Engineer: The nanobody covers a patch of beta strands, with neighbouring loops and part of a helix, on a C2 domain-containing protein from Porphyra umbilicalis.

The target sequence is MVQMEGKLTAVLMSGSDLKGDDAYAIVKLGKKQVIKTNKDDSHNPEWNFTREVHIKGDYEEMTIAVYEDDDFSSDDFLGSVTIPVSRLSGGPVNGTFALQTKEGEPAGEIKAIFSFEAGEVSIFDQLKDKLHDSDSD

The starting nanobody is QVQLVESGGGLVRTGGSLRLSCAASGSISRFPLVKWYRQAPGLQREWIATIFMDGPTYYASSVEGRFTGSRENEETVYLYLNNLEPEDTAVYYCEVFSLSDARYYWGQGTQVTVSS

Here is the predicted structure of the unmutated complex.
Amino acid sequence: MVQMEGKLTAVLMSGSDLKGDDAYAIVKLGKKQVIKTNKDDSHNPEWNFTREVHIKGDYEEMTIAVYEDDDFSSDDFLGSVTIPVSRLSGGPVNGTFALQTKEGEPAGEIKAIFSFEAGEVSIFDQLKDKLHDSDSD
Amino acid sequence: QVQLVESGGGLVRTGGSLRLSCAASGSISRFPLVKWYRQAPGLQREWIATIFMDGPTYYASSVEGRFTGSRENEETVYLYLNNLEPEDTAVYYCEVFSLSDARYYWGQGTQVTVSS
């Protein structure tokens, strides 16, 4: 577990060779979803989604997961990758992340940047993050 | 290194309008988010707006409805200041997040003075 208090900036630029279309990505710290992109109707989505969120908690892993939006049922899982949160303390993480299915098969890639800046996080900061989320839907 | 230049400040009467600009070395499209802050004399810097590339714009309650952020071209981000009040007098700063090194950068600021 790594104690994290600060500001996470995430840029989810694109996906490639995804197993489905109408795709969106989420980012989780442990079980907590902190970022959800718009969807894009392509197996190679161009999200260019940027979010700044305030983090205060103890986490071990960050997961990037991709889902296919389904109008009639639960969204389908397309793939994910998990990295240790300790990688964020070494500076920005910028790269292409290989996704895997639940069975461990290749599931395409995500191009993204993550930058964590440590600093105090107030309840006001976290409330502002929640208000911005509700404005998107 | 990223260089930012704010411009468009000046002296205006209460109820007036100004357009601030934030320009970066190279293309502003390299900056997926731009933030505006202001600092009045003797006060802490105050966040006033966040403008995401191809996304929403968020405002502090003190300026919502009067200020509008815009990304009108690849070179410049604008902040339109309308219905200005003397309390809006401050130095206005932009801050950008650079994709090239994943860091934030600040400009030198532009002075806005609102007279009664």
């Amino acid at each position: 577990m790594v104690q994290m208090e600060g500001k996470l900036t995430a840029v989810l630029m694109s996906g490639s060779d995804l197993k489905g279309d109408d795709a969106y990505a989420i980012v989780k710290l442990g079980k907590k979803q902190v970022i959800k992109t718009n969807k894009d109707d392509s197996h190679n989505p161009e999200w260019n989604f940027t979010r700044e969120v305030h983090i205060k908690g103890d986490y071990e892993e960050m997961t990037i997961a991709v889902y296919e939006d389904d109008d009639f049922s639960s969204d389908d899982f397309l793939g994910s990758v998990t990295i240790p949160v300790s990688r964020l303390s070494g500076g920005p993480v910028n790269g292409t992340f290989a996704l895997q299915t639940k069975e461990g098969e290749p599931a395409g890639e995500i191009k993204a940047i993550f930058s964590f800046e440590a600093g105090e996080v107030s309840i006001f900061d976290q409330l502002k993050d929640k208000l911005h989320d509700s404005d998107s839907d | 290194q990223v260089q930012l230049v704010e411009s468009g400040g000046g002296l205006v009467r209460t109820g007036g309008s100004l357009r601030l600009s934030c320009a970066a070395s190279g293309s502003i499209s390299r900056f997926p988010l731009v933030k505006w802050y202001r600092q009045a004399p003797g006060l802490q810097r105050e966040w006033i707006a966040t403008i995401f590339m191809d996304g929403p714009t968020y405002y502090a309650s003190s300026v919502e409805g009067r200020f509008t952020g815009s990304r009108e071209n690849e070179e410049t981000v604008y902040l339109y200041l309308n219905n200005l009040e003397p309390e809006d007098t401050a130095v206005y700063y932009c801050e950008v997040f650079s994709l090239s090194d994943a860091r934030y950068y600040w400009g030198q600021g532009t002075q806005v003075t609102v007279s009664s």

Analyst: All structures and binding effects here are computed rather than measured. Numbering runs sequentially along each chain, not by an antibody scheme. Each trial mutates the baseline, the best binder so far.

Engineer: Would p.Pro32Tyr in CDR1 with p.Tyr58Gly in CDR2 disrupt binding?

Analyst: Yes, predicted binding weakens. Originally, Pro32 rests against target Thr50, while Tyr58 touches target His132 and Asp135 and hydrogen-bonds to that histidine's backbone. The variant has no reliable pose, so crowding at 32 and lost packing at 58 are only possibilities.

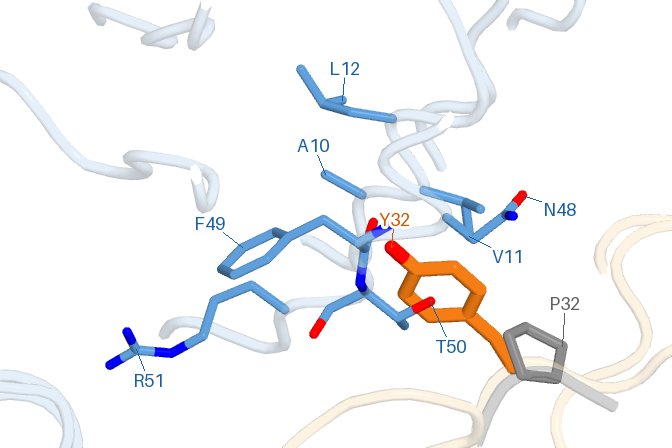
Mutation p.Pro32Tyr overlaid on the baseline pose near target Thr50, with the old side chain gray, the new one orange and target residues blue. Only one of the repeated predictions is pictured each time, with dashes for its possible hydrogen bonds; a bond that most other predictions lack is treated as absent in the text.

Engineer: Which binds more tightly, the baseline or p.Tyr58Phe with p.Ala102Ile in CDR3?

Analyst: Neither; they are predicted to be equivalent. Phe58 loses the hydrogen bond but keeps its packing and adds target Leu131. Ile102 keeps target Pro92 and reaches Asn94 and Ile113, but loses a backbone hydrogen bond to Ser115. Extra packing, here and elsewhere, may offset the lost bonds.

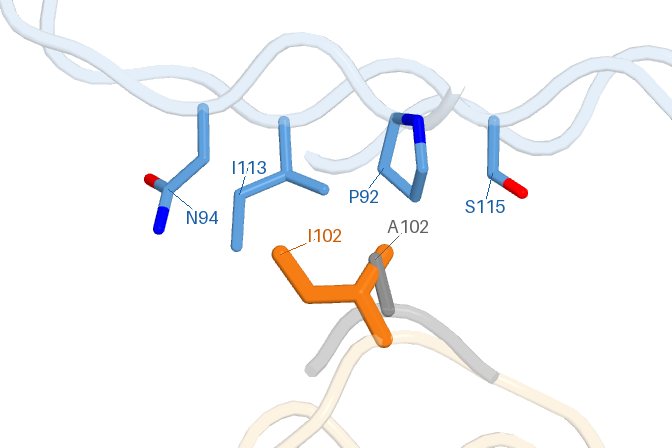
Mutation p.Ala102Ile beside target Pro92, Asn94, Ile113 and Ser115.

Engineer: Does p.Phe52Arg in CDR2 with p.Leu99Phe in CDR3 make a better binder?

Analyst: No, a worse one in the predictions, with no dependable placement. Phe52 lies against target Thr50, and Leu99 against target Val11. Either the new charge or the larger ring could upset that packing.

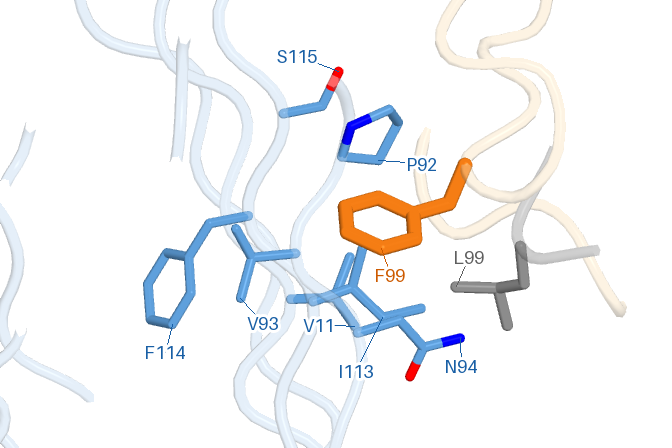
Mutation p.Leu99Phe overlaid on the baseline pose near target Val11 and Ile113.

Engineer: Following p.Pro32Leu and CDR3's p.Tyr104Arg, how does the binder compare?

Analyst: It is predicted to bind worse, and its pose is uncertain. Tyr104 packs against target Lys7 and hydrogen-bonds to target Thr9 and Glu52. Arginine might repel that lysine, although leucine could also crowd target Thr50.

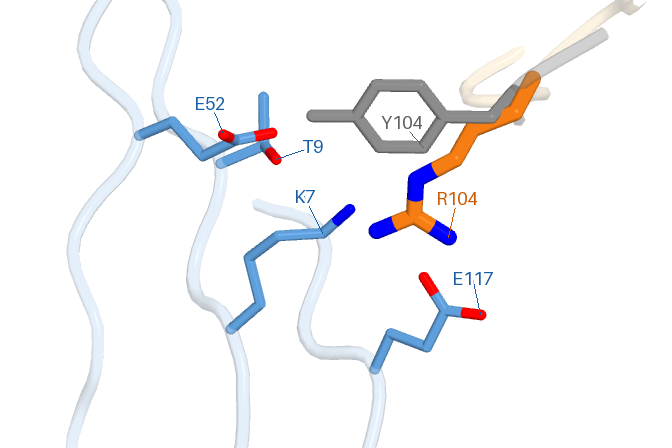
Mutation p.Tyr104Arg overlaid on the baseline pose near target Lys7, Thr9 and Glu52.

Engineer: Is the p.Pro32Ala variant worse at binding than the baseline?

Analyst: No, it is predicted to be better, and becomes the baseline. Ala32 still touches target Thr50, while binder Asp54 gains a salt bridge to target Arg51 and binder Phe97 reaches target Ile113. Removing proline's rigid ring may let the loops settle more favorably.

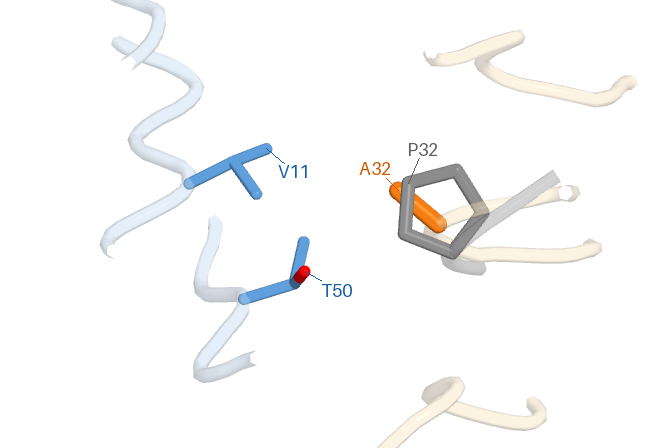
Mutation p.Pro32Ala beside target Val11 and Thr50.

Engineer: With p.Arg30Tyr in CDR1 and p.Phe97Leu in CDR3, is the binder stronger or weaker?

Analyst: Much weaker, by prediction, and it cannot be placed reliably. Arg30 only grazes target Asn48, whereas Phe97 covers target Thr9, Val11, Ile113 and Ser115. Losing that broad ring over the strands seems the likelier cause, though neither mutation is isolated.

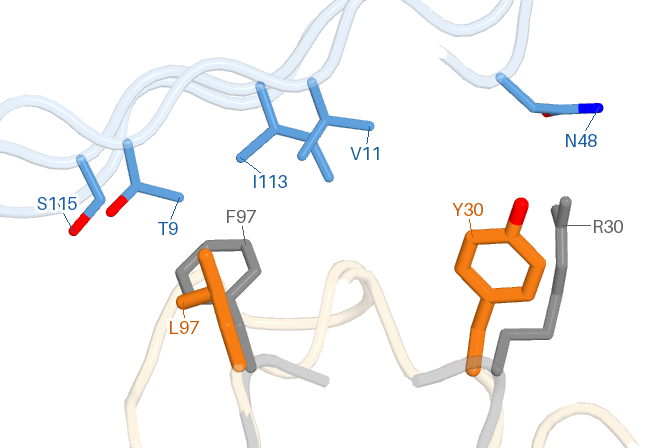
Mutations p.Phe97Leu and p.Arg30Tyr overlaid on the baseline pose near target Val11, Ile113 and Asn48.

Engineer: Would p.Phe52Leu with p.Tyr104Trp disrupt binding?

Analyst: Yes, predicted binding falls sharply, leaving no trustworthy pose. Leucine removes the ring lying against target Thr50 and Arg51. Tryptophan is bulkier than tyrosine and lacks its hydroxyl for bonding to target Thr9 and Glu52. Either change could matter.

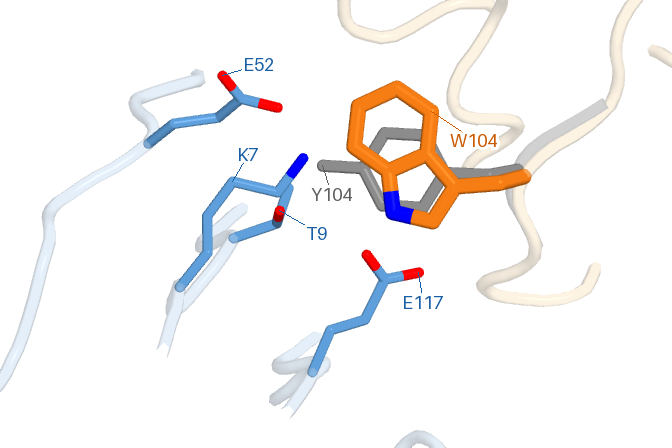
Mutation p.Tyr104Trp overlaid on the baseline pose near target Thr9 and Glu52.

Engineer: Compare p.Tyr58His with the baseline: which binds more tightly?

Analyst: Neither; the predictions look equivalent. Histidine keeps a ring against target His132 but loses the hydrogen bond to its backbone, suggesting that bond is dispensable.

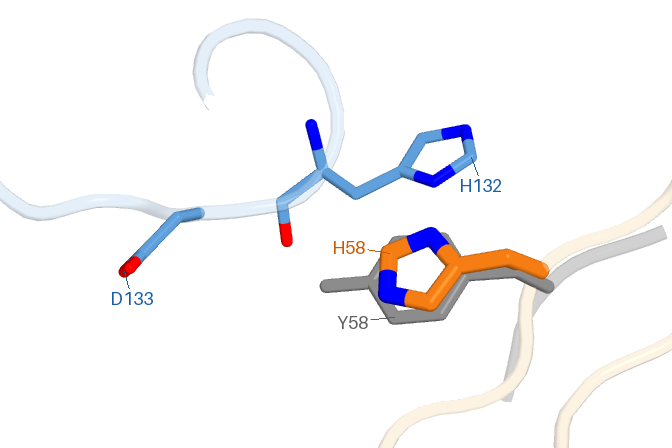
Mutation p.Tyr58His beside target His132 and Asp133.

Engineer: Does p.Ala32Thr make this a better binder?

Analyst: No, it is modelled as worse. Threonine still meets target Thr50, but binder Phe97 loses target Ile113. A branched side chain here may shift how the binder sits on the strands.

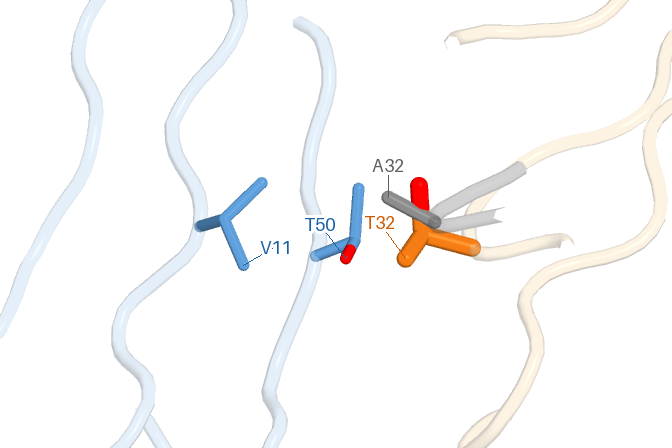
Mutation p.Ala32Thr beside target Val11 and Thr50.

Engineer: Following p.Asp54Glu in CDR2, how does binding compare?

Analyst: It is predicted to be comparable, so the baseline stays. The longer glutamate touches target Asn48, giving up aspartate's contact with target Phe49 and salt bridge to Arg51. That bridge apparently contributes little on balance.

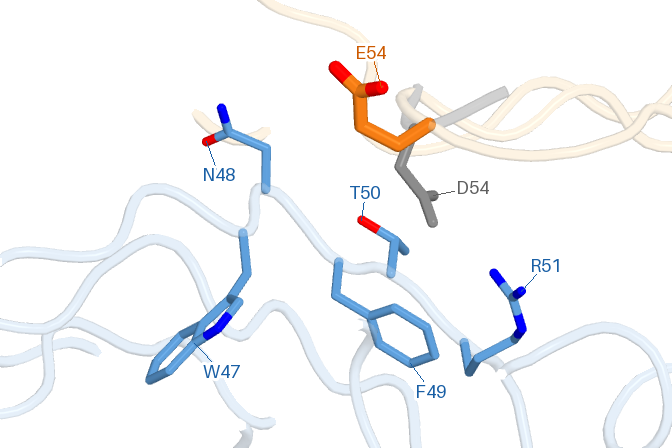
Mutation p.Asp54Glu beside target Asn48, Phe49 and Arg51.

Engineer: Is p.Leu33Tyr in CDR1 worse than the baseline?

Analyst: Yes, far worse in predicted binding, with no convincing pose. Leu33 fits against target Thr50 and Glu52, where a long aromatic side chain may not have room.

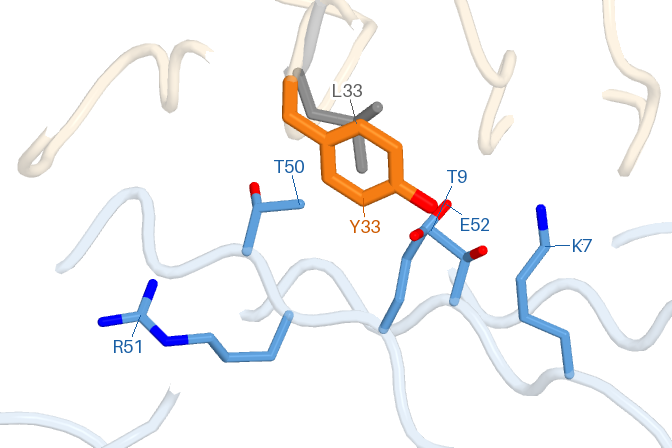
Mutation p.Leu33Tyr overlaid on the baseline pose near target Thr50 and Glu52.

Engineer: Which describes p.Arg30Lys with p.Leu33Gly, stronger or weaker?

Analyst: A much weaker predicted binder, whose placement is unresolved. Lysine preserves the charge at a position that only brushes target Asn48. Glycine removes the side chain against target Thr50 and Glu52 and adds flexibility, making it the likelier, though unproven, cause.

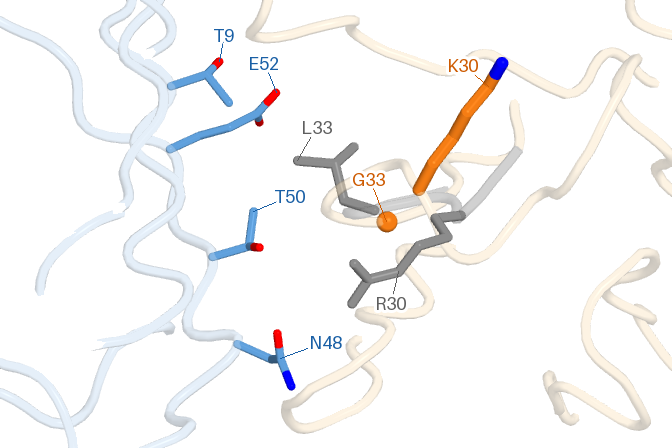
Mutations p.Leu33Gly and p.Arg30Lys overlaid on the baseline pose near target Asn48, Thr50 and Glu52.

Engineer: Would p.Ala102Tyr with p.Tyr104Asn disrupt binding?

Analyst: Yes, severely in the predictions, and no clear pose emerges. Tyrosine may crowd target Pro92 and Ile113, where alanine fits. Asparagine is probably too short to replace Tyr104's hydrogen bonds and its packing against target Lys7, Thr9 and Glu117.

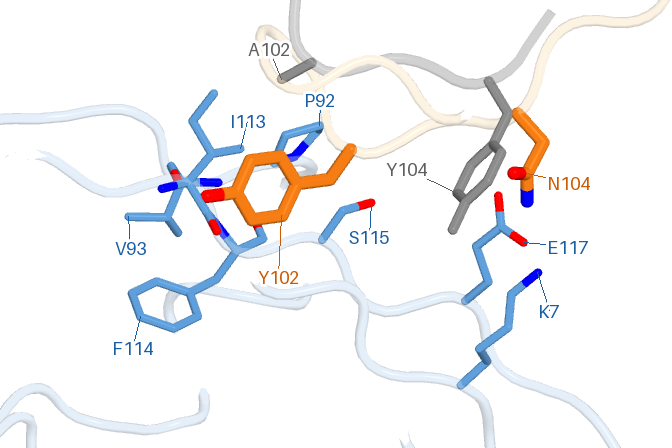
Mutations p.Ala102Tyr and p.Tyr104Asn overlaid on the baseline pose near target Pro92, Ile113 and Lys7.

Engineer: Which binds more tightly, the baseline or p.Asp54Glu with p.Tyr58Glu?

Analyst: The variant is predicted to, and both mutations carry forward. Glu58 packs against and hydrogen-bonds to target His132, replacing tyrosine's bond to the backbone. Glu54 loses the salt bridge and only skims target Trp47 and Asn48, while binder Ala32 and Phe52 lose packing. Since p.Asp54Glu alone looks neutral, the carboxylate–histidine pairing plausibly helps, though the mutations may act together.

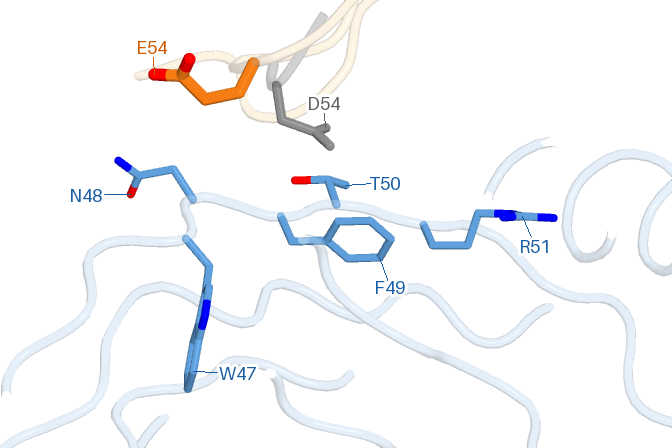
Mutation p.Asp54Glu beside target Trp47, Asn48 and Arg51.

Engineer: Does p.Tyr104Val improve the binder?

Analyst: No, predicted binding is far worse. Valine makes no lasting target contact, losing tyrosine's packing and its hydrogen bonds to target Thr9 and Glu52. Binder Ala32 and Phe52 pick up contacts with target Thr50, but these apparently cannot replace the ring and hydroxyl.

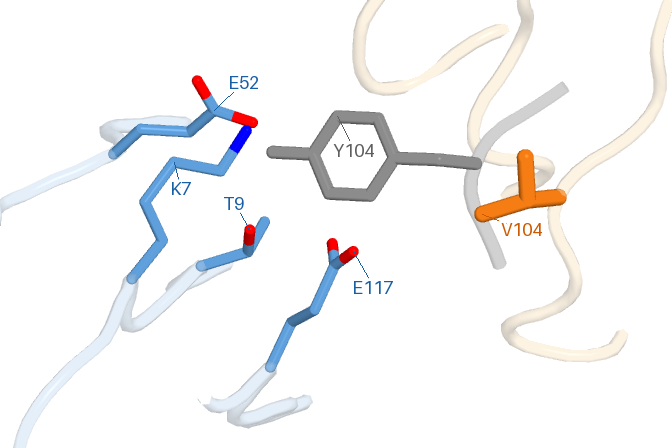
Mutation p.Tyr104Val with target Lys7, Thr9, Glu52 and Glu117.

Engineer: Following p.Met53Leu and p.Glu54Asp in CDR2, how does the binder compare?

Analyst: It is expected to bind worse. Leu53 meets target Asn48 as methionine does, and Asp54 still grazes target Trp47 and Asn48, now also Asn38. These similar contacts do not explain the decline.

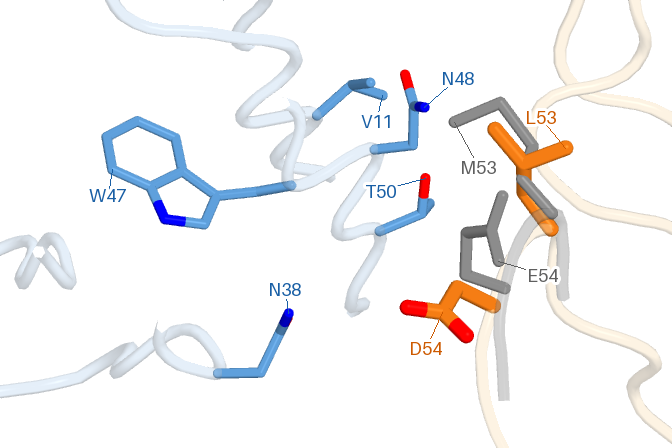
Mutations p.Met53Leu and p.Glu54Asp beside target Asn38, Trp47 and Asn48.

Engineer: Is CDR1's p.Val34Thr with p.Phe52Tyr worse than the baseline?

Analyst: No, predicted binding is better, and both are kept. Position 34 has no steady target contact before or after. Tyr52 lightly touches target Arg51 and His132 as well as Thr50, and binder Ala32 gains a backbone hydrogen bond to target Thr50. The added hydroxyl may suit this polar edge, or Thr34 may adjust CDR1 indirectly.

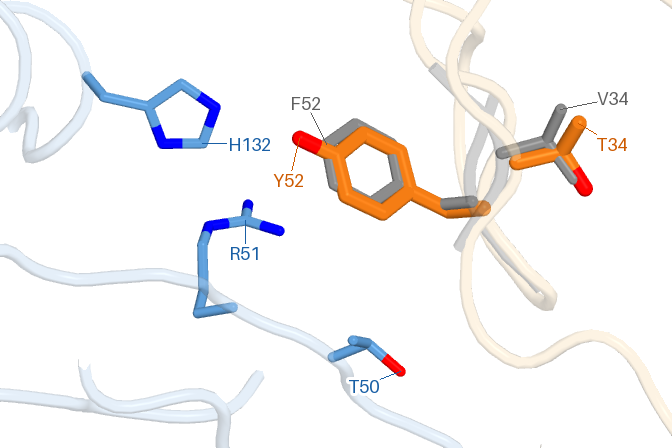
Mutations p.Phe52Tyr and p.Val34Thr with target Thr50, Arg51 and His132.

Engineer: Does p.Tyr52Leu with p.Phe97Leu give a stronger binder or a weaker one?

Analyst: A far weaker one by prediction, lacking a credible pose. Tyr52's contacts are light, whereas Phe97 spans target Thr9, Val11, Ile113 and Ser115. Suspicion again falls on Leu97, but both leucine substitutions appear in earlier weakened variants, and neither is tested alone.

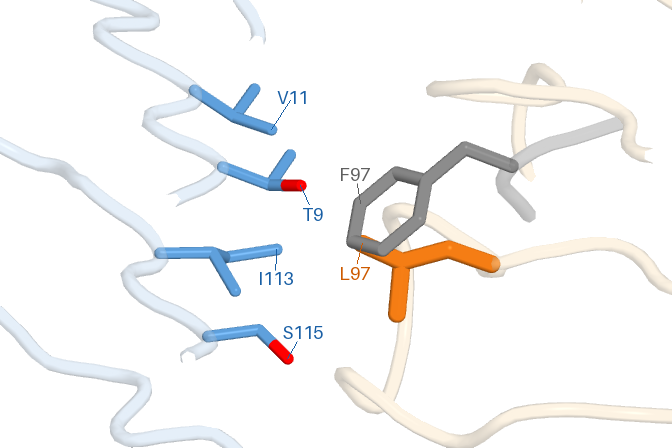
Mutation p.Phe97Leu with target Thr9, Val11, Ile113 and Ser115.

Engineer: Which design is best overall?

Analyst: The one carrying p.Pro32Ala, p.Val34Thr, p.Phe52Tyr, p.Asp54Glu and p.Tyr58Glu. It is predicted to bind far better than the start, with moderate confidence in its modelled interface.

Its sequence is QVQLVESGGGLVRTGGSLRLSCAASGSISRFALTKWYRQAPGLQREWIATIYMEGPTEYASSVEGRFTGSRENEETVYLYLNNLEPEDTAVYYCEVFSLSDARYYWGQGTQVTVSS

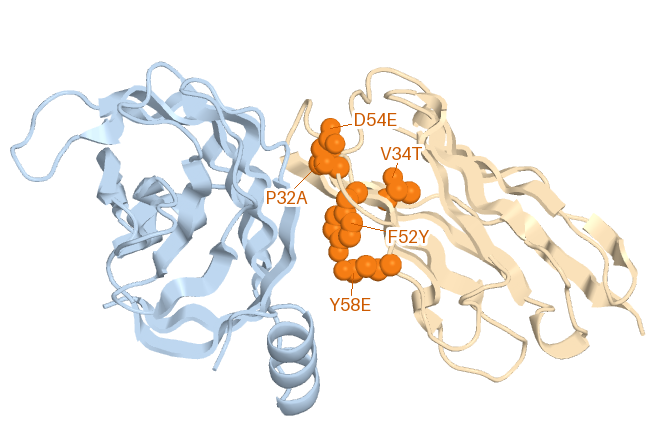
The whole final complex, with the target pale blue, the binder pale orange and side chains that differ from the start as orange spheres.

Engineer: What does this target want from a binder?

Analyst: The predictions favor close packing across its strands. The clearest needs are binder Tyr104, offering a ring and hydrogen bonds to target Thr9 and Glu52, and a medium hydrophobic residue, Leu33, against target Thr50 and Glu52. Binder Phe97 and Leu99 cover target Val11 and Ile113, though their support comes from paired mutations. Binder Lys35 forms a salt bridge to target Glu52 but is never varied.

Around that core, the predictions favor small alanine at binder position 32, glutamate at 58 facing target His132 together with binder Glu54, and the pairing of Thr34 with Tyr52. They argue against threonine at 32, tyrosine at 33 and valine at 104 and, less directly, against removing the side chain at 33 or the aromatic rings at 52 and 97.